Side chains at the interface between a minibinder and YerC/YecD

The starting design is a helical minibinder of 90 residues that lies against a helical stretch of its target, the bacterial TrpR-like protein YerC/YecD. All structures and outcomes here are predicted, not measured, and real binding may differ.

Target sequence: MRKSQNQLNVSFKRQIEKTLAQAIADFNNLKEVNNFLKDFLTETEYEIFAKRLAVAYWLKKGRSYQNIKQNIKVSSATIAEVKQVMQKEGFKLALKKVEAEEWSNQWAERIMKFRKRIK

Starting design: SNNESKEEVRGFLEMLYAAAMDLGEKGDGGGALIIMAALLRRLIPQGQGRSREKAQKLLAAVEEVPSTSSKEEVRAFFKALFARAFEELQ

From the binder's first helix, Phe12, Met15 and Leu16 gather around target Ile111, while Ala18, Ala19, Asp22 and Leu23 face target Trp103 and Trp107. From the second, Ile35, Leu39, Leu43 and Gln46 follow the target from Ala100 to Met112, and Arg42 forms a salt bridge with target Glu101. Each mutant is made from and compared with the baseline, the best design so far.

The first mutant, A19F, is predicted to bind worse. Binder Ala19 rests against target Trp103 and Trp107, and with phenylalanine there the binder cannot be placed reliably. The two indole rings probably leave room for a methyl group but not another ring.

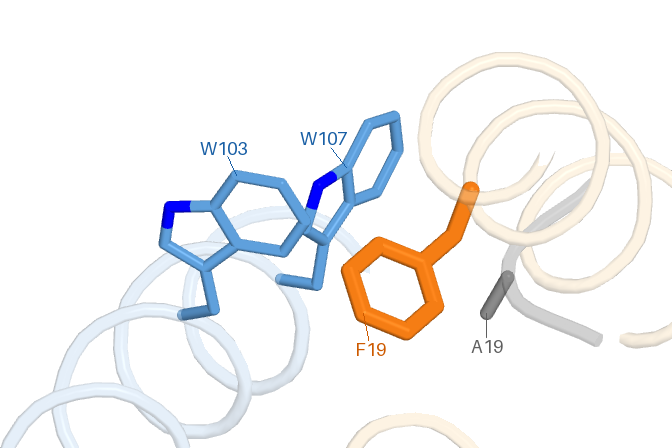
A19F beside target Trp103 and Trp107, with the old side chain gray, the new one orange and target residues blue. In every panel, a dashed line is a polar contact in that particular model; a bond that most other predictions lack is treated as absent in the text.

G47V is computed to be favorable and becomes the baseline. Gly47, in a binder loop, only grazes target Arg115, whereas valine lies against both Met112 and Arg115, so added nonpolar contact is a likely cause. Among the shifts elsewhere, binder Ser51 gains a hydrogen bond to Arg115, while Asp22 and Arg42 lose theirs to target Trp107 and Ser104, respectively.

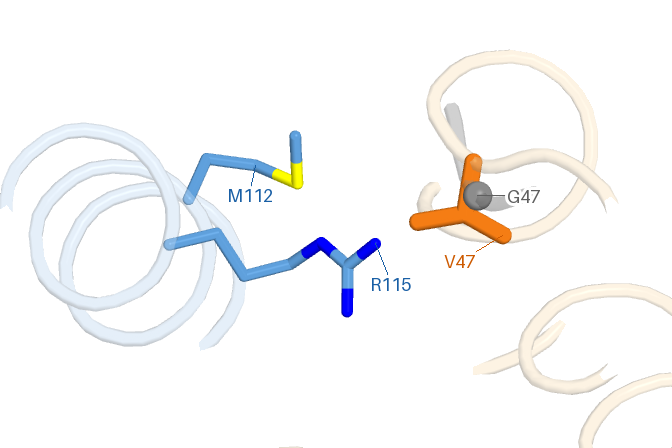
G47V with target Met112 and Arg115.

With L16K, predicted binding is far worse. Binder Leu16 covers target Ile111, and the lysine mutant has no dependable modelled arrangement. Burying a charge in this hydrophobic patch presumably strips it of water without offering a partner.

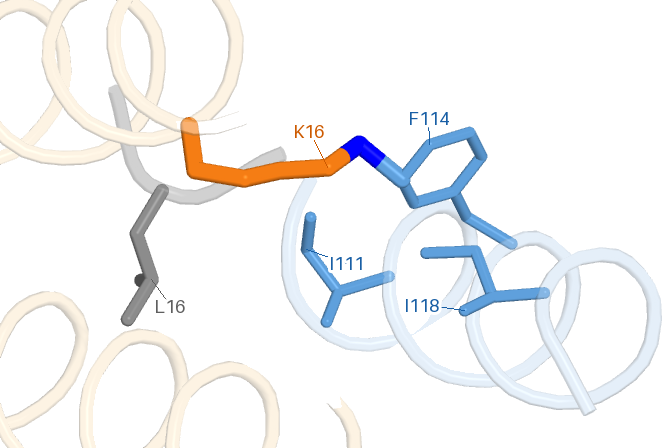
L16K near target Ile111, Phe114 and Ile118.

E8F is computed to be neutral and is not kept. In the baseline, Glu8 of the first helix just brushes target Arg115, Ile118 and Lys119. Phenylalanine settles against them, but binder Val47 loses touch with Arg115, so one contact may simply replace another.

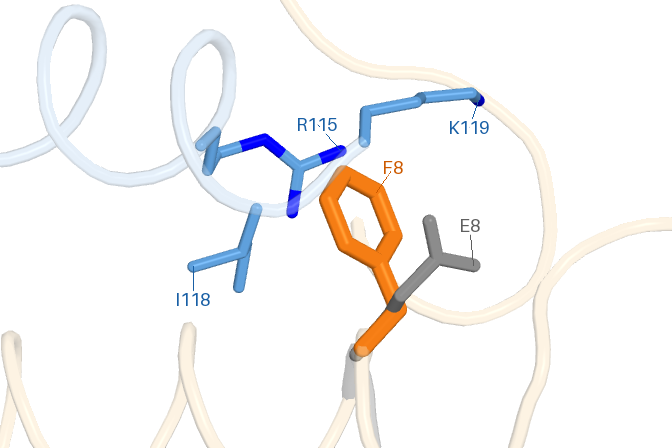
E8F with target Arg115, Ile118 and Lys119.

The I35N mutant is predicted to bind better and is carried forward. Asparagine keeps isoleucine's contacts with target Ala100 and Trp103, although a backbone hydrogen bond to Ser104 goes, as does binder Val47's contact with Arg115. Binder Asp28 gains a salt bridge to target Lys96, and binder Ala38 reaches Ala100. The second helix may sit more comfortably without the branched hydrocarbon.

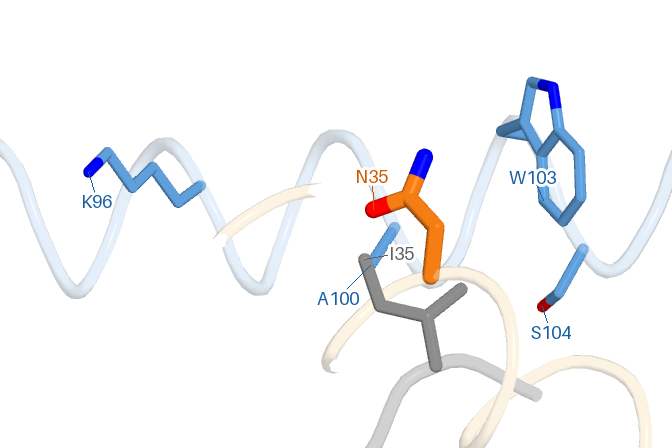
I35N among target Lys96, Ala100, Trp103 and Ser104.

At the same position, N35L is computed to be unfavorable. Leucine still touches target Ala100 and Trp103, but the contacts just gained by binder Asp28 and Ala38 disappear. This suggests that position 35 matters partly through its effect on neighboring residues.

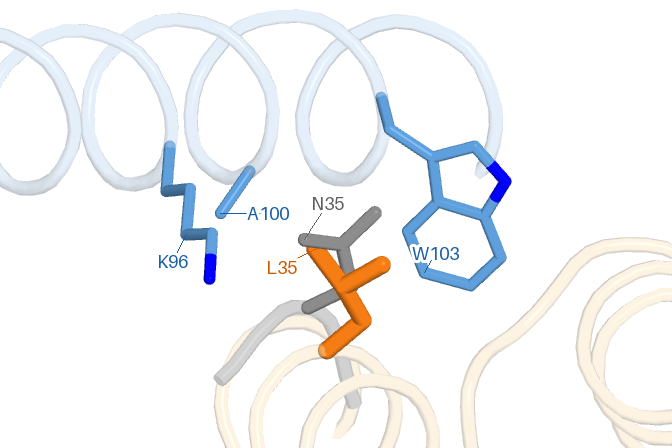
N35L with target Lys96, Ala100 and Trp103.

L39S is predicted to bind far worse. Binder Leu39 occupies the middle of the interface, touching target Trp103, Ser104, Trp107, Ala108 and Ile111. With serine, no trustworthy complex emerges, probably because a small polar group leaves this largely hydrophobic surface uncovered.

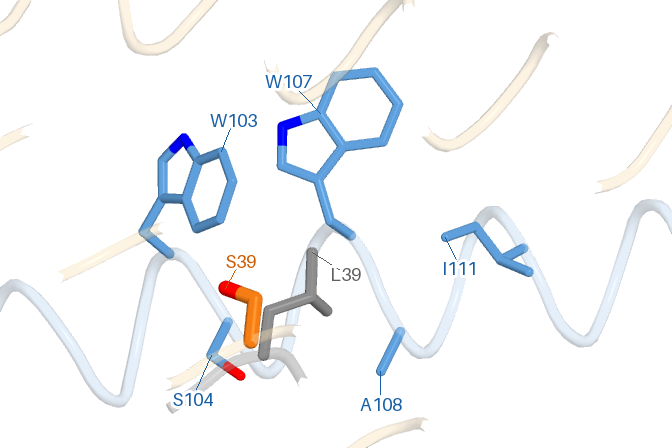
L39S facing target Trp103, Ser104, Trp107, Ala108 and Ile111.

N35G leaves predicted binding about the same, and Asn35 stays. Glycine makes only faint contact with target Ala100, Trp103 and Ser104, while binder Ile34 takes over from Ala38 against Ala100. The asparagine amide thus seems dispensable, and its earlier benefit may lie in removing isoleucine.

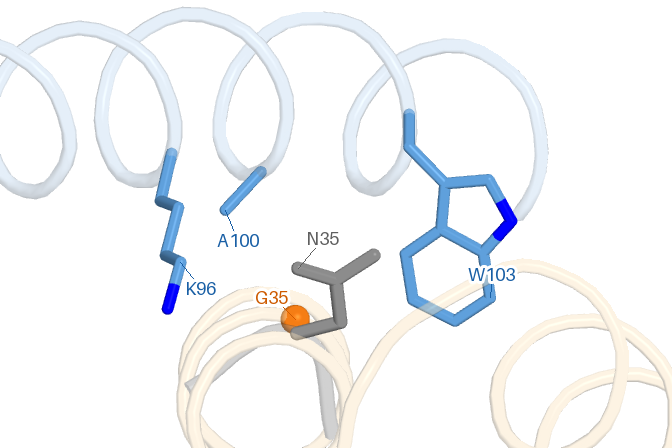
N35G near target Lys96, Ala100 and Trp103.

The double mutant N35V+V47Y is computed to be unfavorable. Binder Val35 still meets target Ala100 and Trp103, but Ala38 loses its contact, as with leucine. In the loop, Tyr47 lies on target Arg115, where valine lay on Met112. Either substitution could be responsible.

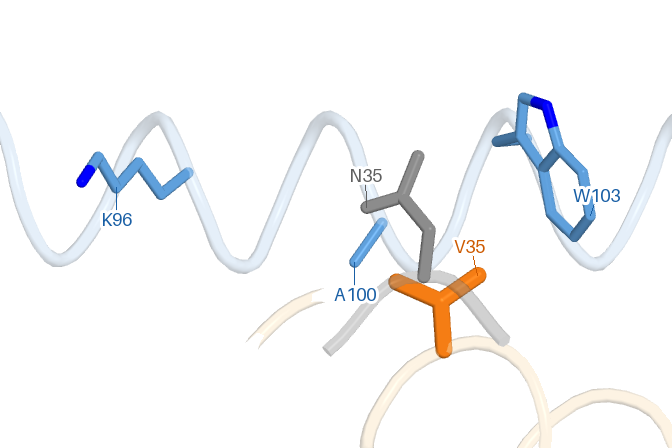
N35V with target Lys96, Ala100 and Trp103.

Better binding is predicted for G31Q, which joins the baseline. Gly31, early in the second helix, has no consistent target contact. Glutamine reaches across to lie against target Lys96 and hydrogen bond to its backbone, plausibly securing this end of the interface. At the other end, binder Glu8 picks up target Lys119.

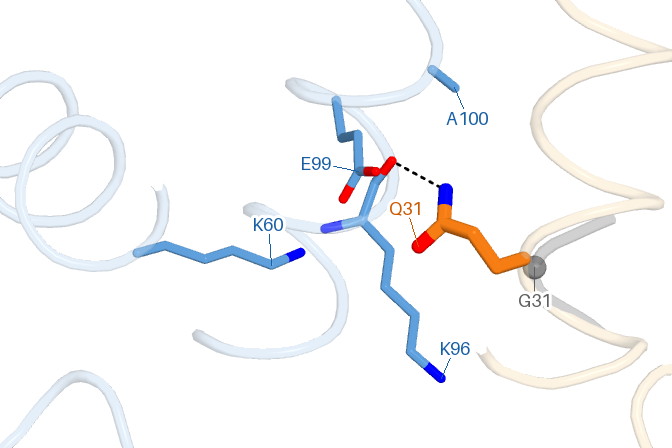
G31Q with target Lys60, Lys96, Glu99 and Ala100.

G30E+R42K is computed to be favorable, and both substitutions are kept. Where glycine had no lasting contact, binder Glu30 rests on target Lys96 and forms a salt bridge with it. Binder Lys42 preserves the salt bridge to target Glu101 and touches Ser104, Asn105 and Ala108, without arginine's hydrogen bonds. Binder Gln31 also reaches target Glu99. The new charge pair is a plausible explanation, but neither substitution is tested alone.

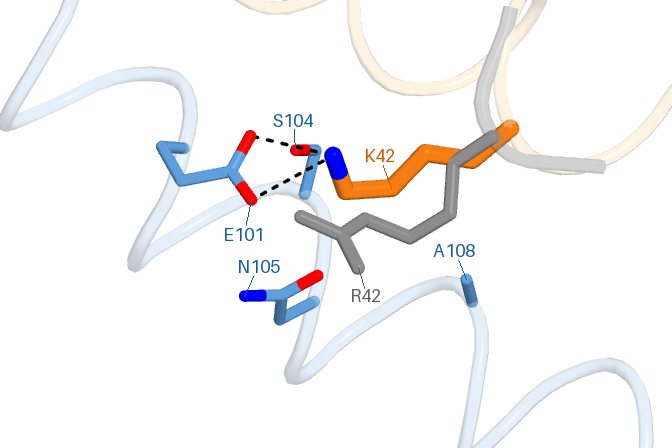
R42K beside target Glu101, Ser104, Asn105 and Ala108.

I34A is predicted to bind worse. Binder Ile34 leans on target Lys96 and Lys97, whereas alanine scarcely reaches even Ala100, and binder Glu30 also loses its packing against Lys96. Lysine has a long hydrocarbon stem beneath its charge, which probably makes a sizable nonpolar neighbor useful.

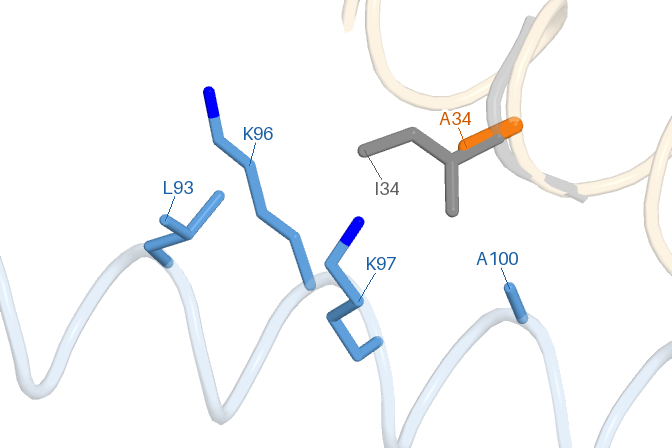
I34A with target Leu93, Lys96, Lys97 and Ala100.

For L39F, the computed effect is unfavorable. Phenylalanine touches the same target residues as leucine, but binder Leu16 and Leu43 both come away from target Ile111, and Glu30 no longer packs against target Lys96. The ring may prop the surfaces apart. Taken with the serine mutant, this suggests that both size and hydrophobicity matter here.

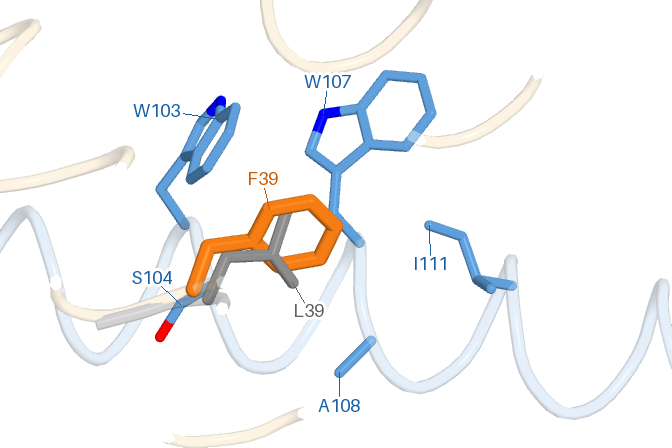
L39F among target Trp103, Ser104, Trp107, Ala108 and Ile111.

D22E+S51A makes little difference to predicted binding and is set aside. Binder Glu22 keeps the hydrogen bond to target Trp103 and adds one to Trp107, while Ala51, in the third helix, gives up serine's bond to target Arg115. Gain and loss may cancel, or both may be minor.

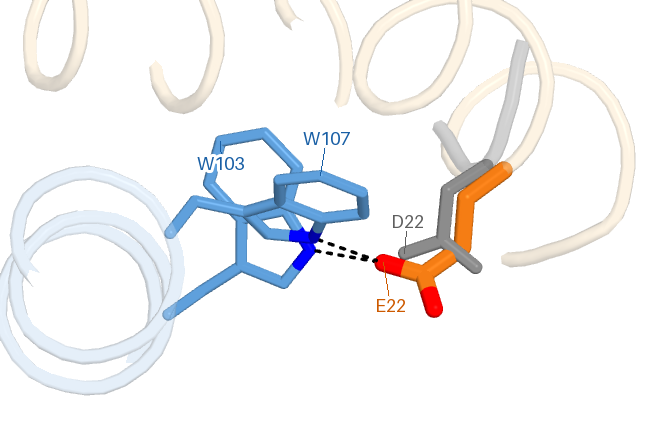
D22E with target Trp103 and Trp107.

N35R is computed to be neutral, leaving the baseline unchanged. Arginine retains the contacts with target Ala100 and Trp103 and adds a salt bridge to Glu99, though among other shifts binder Leu23 parts from Trp103. Position 35 apparently accepts a long charged side chain, but an extra salt bridge need not bring a net gain.

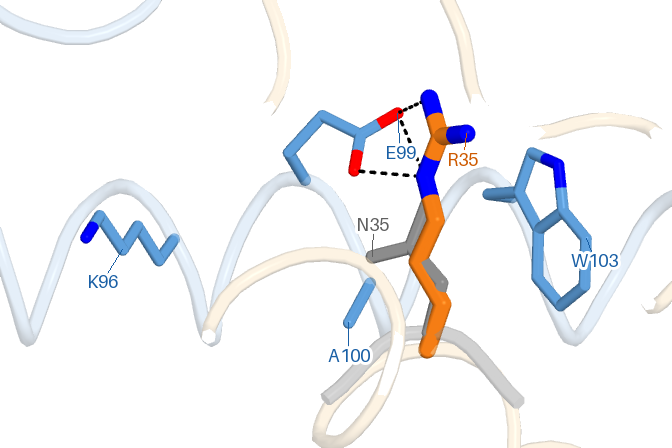
N35R near target Lys96, Glu99, Ala100 and Trp103.

The M36V mutant is predicted to bind about as well as the baseline and is not adopted. Methionine and valine at this second-helix position both merely skim target Trp103, so there seems little to gain or lose.

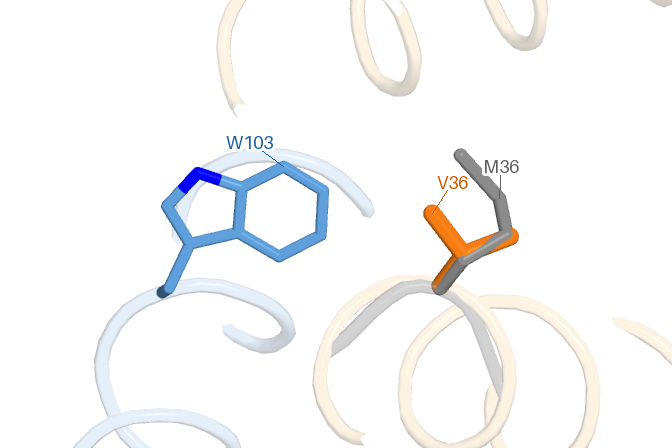
M36V beside target Trp103.

For S70T+E73Q, the computed effect is negligible, and neither substitution is retained. Binder position 70 lies in a loop and position 73 in the fourth helix, with no persistent target contact before or after.

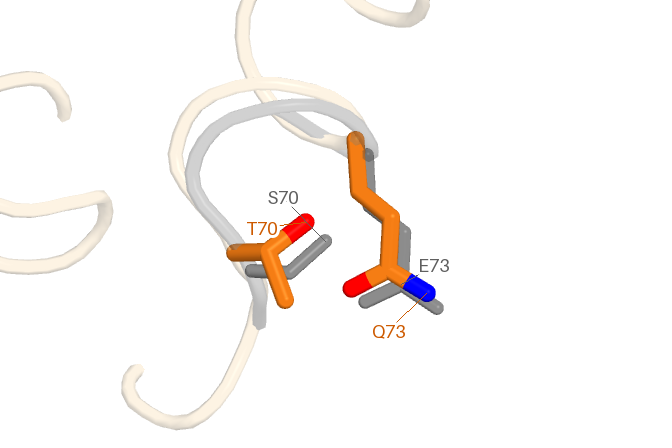
S70T+E73Q, with no target residue near enough to be drawn.

Q31W+N35Y is predicted to bind far worse. Binder Trp31 touches target Leu93 and Lys96 but lacks glutamine's hydrogen bond to the backbone. Binder Tyr35 hydrogen bonds to target Glu99 and still meets Ala100 and Trp103. Meanwhile, binder Glu30 and Ile34 lose their hold on Lys96, salt bridge included. Two large rings a helical turn apart may crowd this region, though their separate effects are unknown.

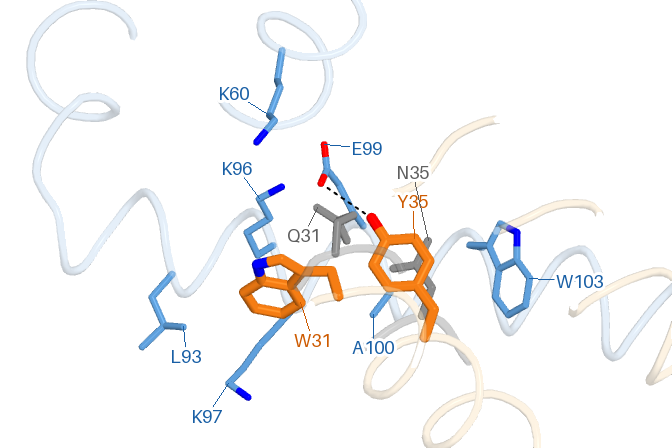
Q31W+N35Y with target residues including Leu93, Lys96, Glu99, Ala100 and Trp103.

G11E is computed to be neutral and is not carried forward. Both residues at this first-helix position only graze target Phe114. Binder Leu16 and Leu39 lose contact with target Ile111, and the contacts do not explain why this costs so little.

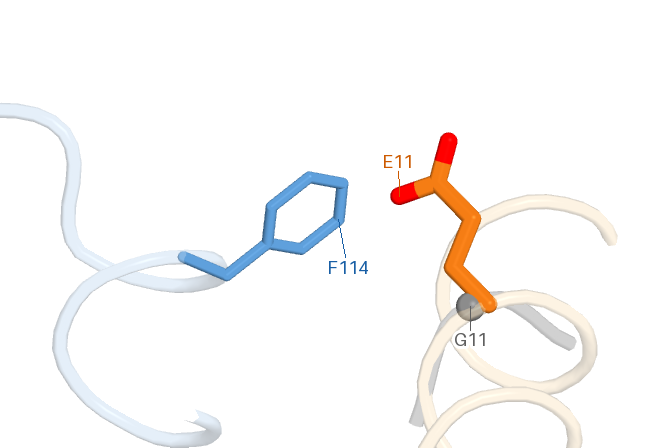
G11E near target Phe114.

The best design overall is G30E+G31Q+I35N+R42K+G47V, which is predicted to bind far better than the start and has a confidently modelled interface.

Final sequence: SNNESKEEVRGFLEMLYAAAMDLGEKGDGEQALINMAALLRKLIPQVQGRSREKAQKLLAAVEEVPSTSSKEEVRAFFKALFARAFEELQ

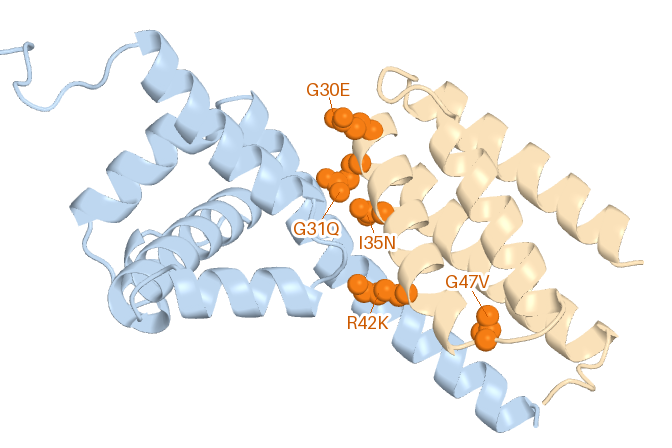
The whole final complex, with the target pale blue, the binder pale orange and the side chains that differ from the start as orange spheres.

Against this target, the predictions favor a closely fitted hydrophobic center over target Trp103, Trp107 and Ile111. On the binder, that means leucine at 16 and 39 and a small alanine at 19, surrounded by Phe12, Met15 and Leu43, with an acidic residue at 22 to hydrogen bond to Trp103. At one end, they favor binder Val47 against target Met112 and Arg115. At the other, they favor binder Gln31 and Ile34 around target Lys96, along with Glu30 and Lys42, tested together, opposite the charges of target Lys96 and Glu101. Binder position 35 does better with asparagine, glycine or arginine than with isoleucine or leucine.

The predictions argue against lysine at binder position 16, a ring at 19, trimming 34 to alanine, a small polar or larger aromatic residue at 39, and large aromatics at 31 and 35 together.